Student: The site I am looking at on Ribonuclease M5 has a loop phenylalanine near a cluster of acidic side chains, and the binder is a nanobody.

Target sequence: MIKEVIVVEGKDDITKVKSAIDCEVIATHGFGYGKKLINTLKSINKRRGIIIFTDPDYMGEKIRRDLTKNIPGAKQAYLPRHLSLKGTNVGVENAREEDIREALLNAKPLTEQYEEIFQLKDLYKYGLLGNEDSSYKREKICEKLKIGHANGKILLKRLNSFKISVEELENALKEVEQSKDYLNRK

Starting nanobody: EVQLVESGGGLVQPGGSLRLSCAASGRTFSISRMGWFRQAPGQEREFVALIKWSSGSADYSDSAKGRFTISRDNAKNTVYLQMNSLKPEDTGVYFCAASLYGDPSGFYWGQGTQVTVSS

In silico complex, binder last:
């Protein structure tokens, strides 16, 4: 899989990019993102790197410039130049998978292998799935591990692809389960 | 090139509503986003709302959230801004904006329509 996390604008972009290449993707959800997202992306950039992949229009370029200013060393992906020269109607969400792959590969990504240390049964074992408080625990774990917000399926892939150790996860769980906020929820 | 014509501005009392329209003509097949900015006297032009043409996904400024709704009519190449619970601080000239795929240099702008919120 691509080592770097791909940063796009919206949910439809996530779906399209994941269909084109094996990668992790995070969306800004428009251009009204704040410091919390920027800090998460800074942490991800230090760990894995990021590739900024926004629409080829004014707002997409404005998002690119803002993210690049805040996150030095971020890589850049652009839809193929021939689409721009023809005055195309193509953003990331409606580009061909072939063109998305070309754009991402031209950013010179690294590739990385990871072990599937965690499996779905482990998320149930830890109470990250299947319990009434599982959603709260997932949120707090993602915050502590600085891997970005993830639901159950995405969280499993992120734990493995970010190479989180069993010790790291168990320590984070202990901190969440011993917090006043968590104990007050019981 | 895209030409933008706004309508629907006017004078309204606090708490009132207005609906702005903006019709696009010219190279409309390349539109990536359309929306609204506003400018009060002595202030810089500020973002209000934008809608992505392909998906209908909308972004709002903090001041617009919960009170304003942007929508589009693809068949008419028209964007609308429904403004509810208007306040005196919403007073200003409202400009339609459009961006095109393949043109990262800026927005195309309409001439603006005046909105005045006063008792």

How do the two meet?

Tutor: Numbering each chain sequentially, with no antibody scheme, that phenylalanine is target F31, and it lies against the binder's F47, L50 and D59. Binder R33 and K52 pair with the target's acids, while CDR3 covers target P56, Y58, E61 and the N89 to G91 loop. All structures and outcomes here are computed rather than measured, with each mutation judged by how a model rates the predicted interface.

Student: What does P104→A do in CDR3?

Tutor: Predicted affinity rises, so the mutation is kept. Alanine rests against target E61 just as proline did. With the contact unchanged, the gain may come from freeing the backbone from proline's ring.

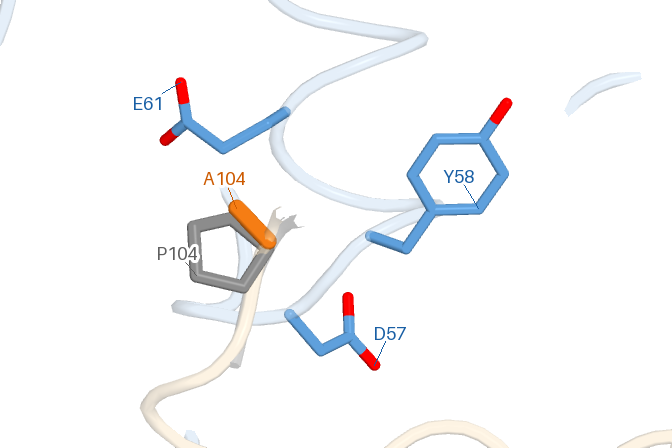
P104→A near target D57, Y58 and E61, with the old side chain gray, the new one orange and target residues blue. These views use one predicted model apiece and draw its polar contacts as dashes; the text counts only contacts that most of the models share.

Student: And S32→T, in CDR1?

Tutor: It is expected to reduce affinity sharply. Threonine keeps serine's hydrogen bond to target D57 and also touches V90. Binder S54 gains a hydrogen bond to target N94, but binder Y101 leaves target N89 and G91 for P80. The extra methyl may be crowding that tyrosine out of place.

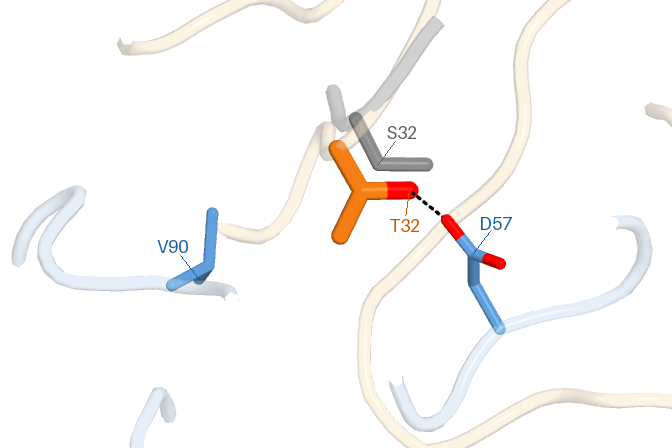
S32→T beside target D57 and V90.

Student: How does G102→R + A104→V fare in CDR3?

Tutor: It outperforms in silico and becomes the best design so far. Arginine retains glycine's backbone hydrogen bond with target P56, adds hydrogen bonds to the L79 and P80 backbone, and lies against P56 and R81, despite R81's like charge. Valine reaches target D57 as well as E61, and binder Y101 gains a hydrogen bond to the target's G91 backbone. This mutant alone cannot divide the credit.

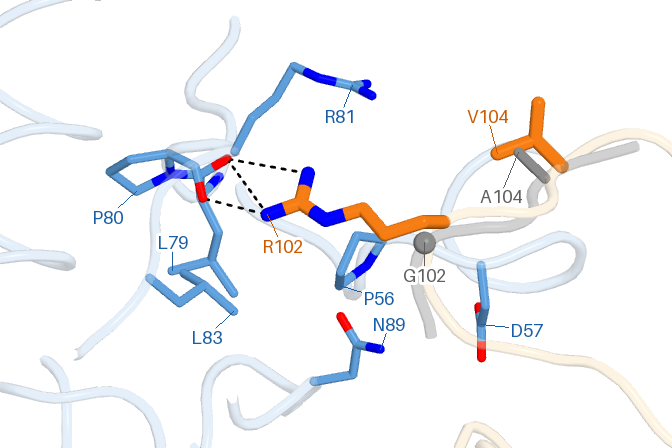
G102→R + A104→V with target P56, D57, L79, P80 and R81.

Student: What about G106→P, further along that loop?

Tutor: It is predicted to be very harmful. Either residue only grazes target Y58, but binder V104 loses its contact with target D57. Glycine may permit a loop shape that proline cannot adopt.

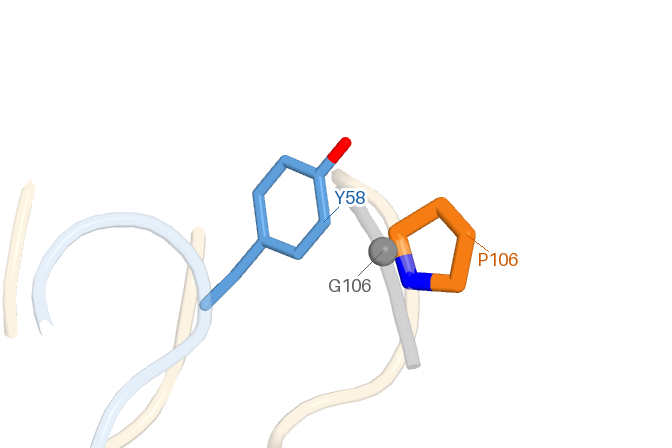
G106→P next to target Y58.

Student: What happens with S30→G + K52→R, in CDR1 and CDR2?

Tutor: The pair is predicted to be harmless, but with no gain it is left behind. Position 30 still just brushes target N89, which binder F29 now contacts. Arginine forms the same salt bridges as lysine, to target D13, D55 and E93, so either positive side chain seems to fit.

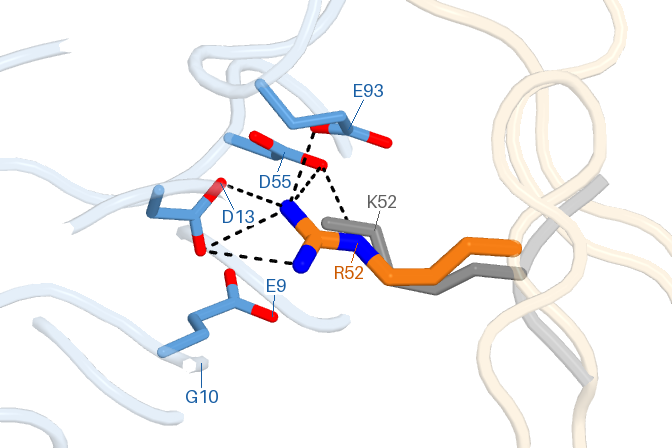
K52→R among target D13, D55 and E93.

Student: Suppose R102→G restores the original glycine, with V104 in place.

Tutor: Predicted affinity falls. The backbone bond with target P56 survives, but the contacts with L79, P80 and R81 go, as does binder Y101's bond to target G91. This isolates the arginine as a contributor, and it stays.

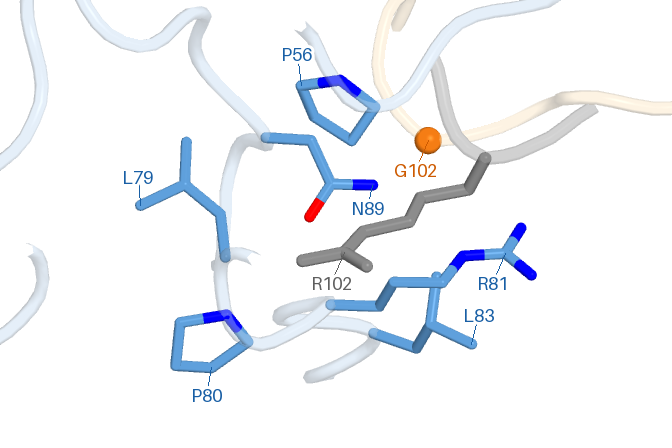
R102→G near target P56, L79, P80 and R81.

Student: What does S30→R bring to CDR1?

Tutor: That mutant underperforms in silico. Arginine settles against target N89, which serine hardly reached, so the contacts don't explain the loss.

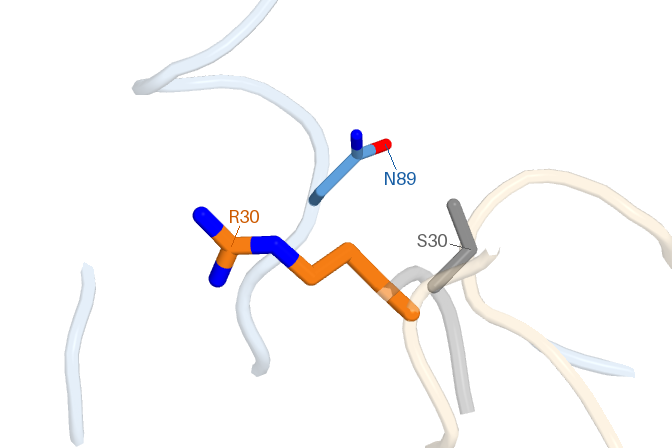
S30→R beside target N89.

Student: And Y101→L, in CDR3?

Tutor: Predicted affinity falls steeply. Leucine still meets target P56, N89 and V90, but loses tyrosine's packing and hydrogen bond at G91. A new bond from binder S99 to target D57 does not make up for it. The spot appears to suit a long aromatic side chain with a polar tip.

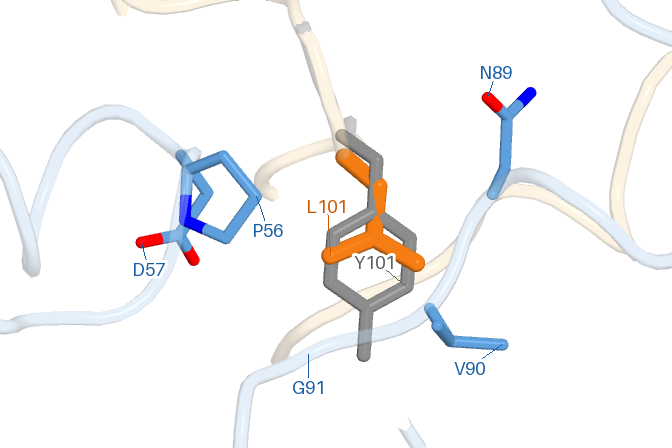
Y101→L with target P56, N89, V90 and G91.

Student: How does G106→S compare with the best design so far?

Tutor: It underperforms badly in silico, and the model cannot place the binder with confidence, so there are no new contacts to read. Since glycine scarcely meets target Y58 and both replacements are costly, I infer that it serves the loop's conformation.

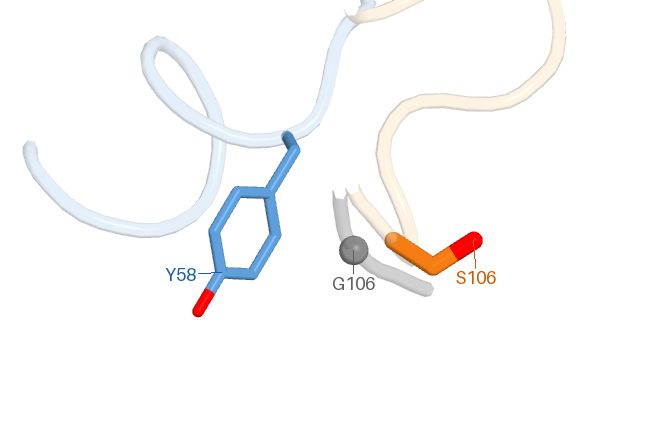
G106→S near target Y58, with the mutant laid onto the earlier design's pose.

Student: What comes of R33→Y + D59→L, in CDR1 and CDR2?

Tutor: Together they are expected to reduce affinity greatly. Tyrosine keeps the contact with target M59 but gives up arginine's salt bridges to E9, D55 and D57. Leucine touches target F31 but, unlike aspartate, not G30. Binder K52, Y101 and R102 also lose bonds to target E93, G91 and L79, respectively. The missing positive charge is a plausible cause, though the two mutations cannot be separated here.

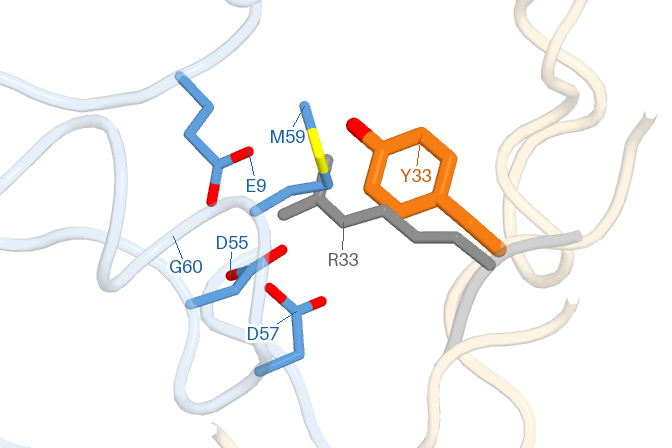
R33→Y facing target E9, D55, D57 and M59.

Student: Back in CDR3, what about R102→P?

Tutor: It is predicted to be severely harmful, and no reliable binding pose emerges. Proline lacks both arginine's reach and a backbone NH, so it may disrupt the backbone pairing with target P56.

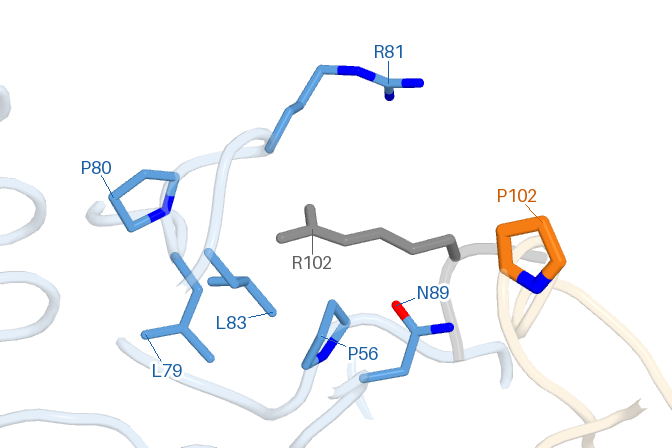
R102→P near target P56, L79, P80 and R81, with the mutant laid onto the earlier design's pose.

Student: What is the outcome of R33→K?

Tutor: It is expected to reduce affinity. Lysine keeps the salt bridges to target E9, D55 and D57 and the contact with M59. Some contacts appear elsewhere, including binder F37 with target F31, but binder Y101 slips off target P56 and G91, and binder R102 loses its bond to target L79. Arginine's broad, flat head may hold the binder in better register.

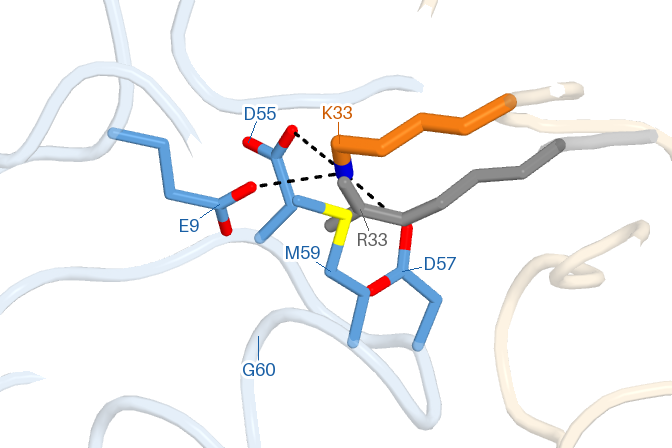
R33→K with target E9, D55, D57 and M59.

Student: And R102→S?

Tutor: Here predicted affinity falls a long way. Serine makes no lasting contact with the target, even at P56, and binder Y101 loses its bond to target G91. Like glycine, it is too short to reach L79 and P80, though why it also lets go of P56 is unclear.

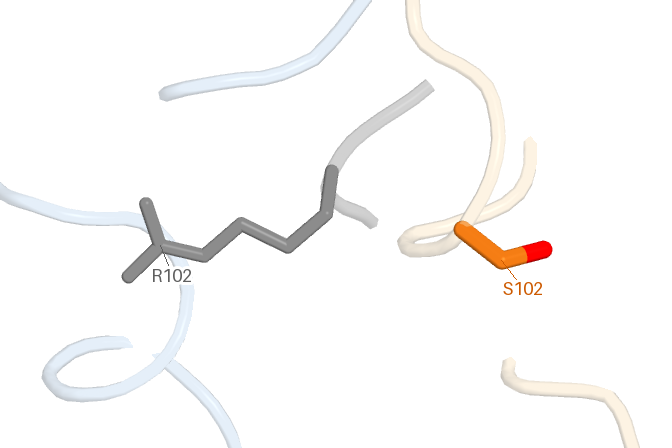
R102→S, with the old binder laid onto the new pose and no target residue close enough to draw.

Student: What if V104→P returns the starting proline?

Tutor: The mutant underperforms by a wide margin in silico. Valine sat against target D57 and E61, whereas proline only skims Y58 and E61. As with the earlier alanine comparison, this suggests that the ring keeps CDR3 from seating well.

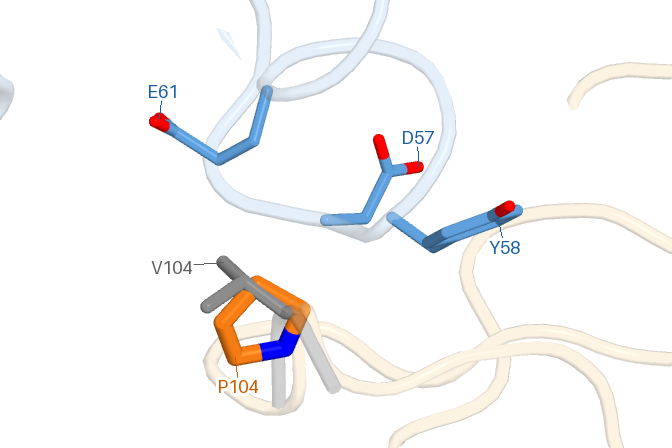
V104→P near target D57, Y58 and E61.

Student: How about R33→D?

Tutor: It is predicted to be highly harmful, leaving the binder's placement uncertain. Aspartate would put a negative charge where arginine paired with target E9, D55 and D57, so repulsion is the likely reason.

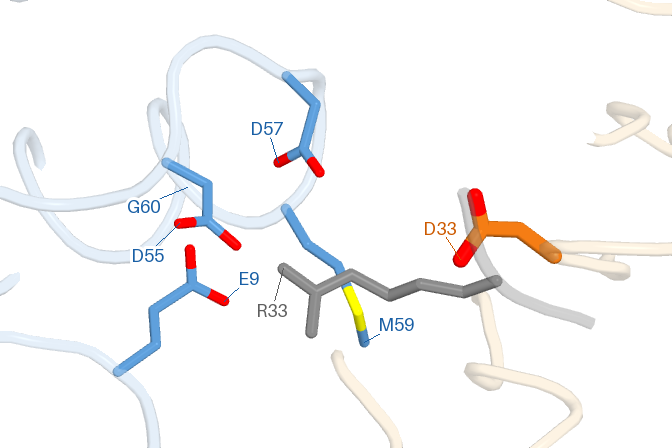
R33→D with target E9, D55, D57 and M59.

Student: What does L50→V do in CDR2?

Tutor: It is expected to reduce affinity substantially. Leucine spans target F31 and M59, while the shorter valine reaches only M59. Binder S99 picks up contacts with target D57, but these apparently cannot replace the hydrophobic cover on the phenylalanine.

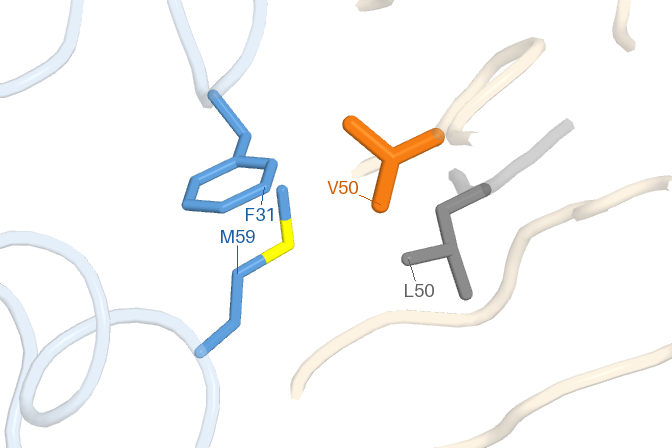
L50→V beside target F31 and M59.

Student: And D59→N, in the same loop?

Tutor: It is expected to enhance affinity, and it is carried forward. Aspartate lay against target G30 and F31, while asparagine only lightly touches H29, G30 and F31, so packing doesn't explain the gain. Removing a negative charge near an acidic site might.

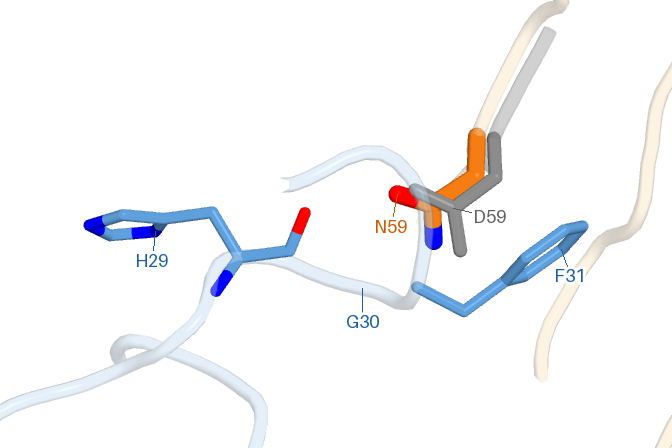
D59→N near target H29, G30 and F31.

Student: Which design comes out best overall?

Tutor: The one carrying D59→N + G102→R + P104→V relative to the start. It far outperforms the starting nanobody in silico, and its predicted interface is confident.

Final nanobody: EVQLVESGGGLVQPGGSLRLSCAASGRTFSISRMGWFRQAPGQEREFVALIKWSSGSANYSDSAKGRFTISRDNAKNTVYLQMNSLKPEDTGVYFCAASLYRDVSGFYWGQGTQVTVSS

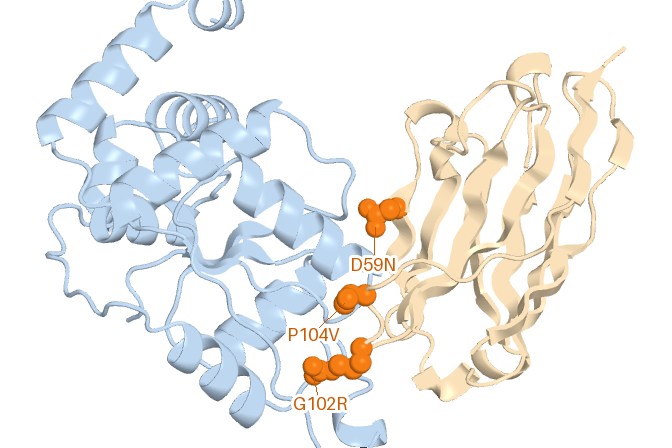
The whole final complex, with the target pale blue, the binder pale orange and side chains that differ from the start as orange spheres.

Student: So what does this target want from a binder?

Tutor: The predictions favor positive charge against its acidic cluster: arginine at binder position 33 for target E9, D55 and D57, and lysine or apparently arginine at 52 for target D13, D55 and E93. Target F31 and M59 are best covered by a hydrophobic side chain with leucine's reach at binder 50, and neutral asparagine is preferred to aspartate at binder 59.

In CDR3, they favor tyrosine at 101 against target P56 and N89 to G91, arginine at 102 reaching the target's L79 and P80 backbone, valine at 104 against target D57 and E61, and glycine at 106. On the binder, they argue against an acid at 33, shorter side chains at 50, 101 or 102, proline at 102, 104 or 106, and extra bulk at 30 or 32, where the small serine fits well.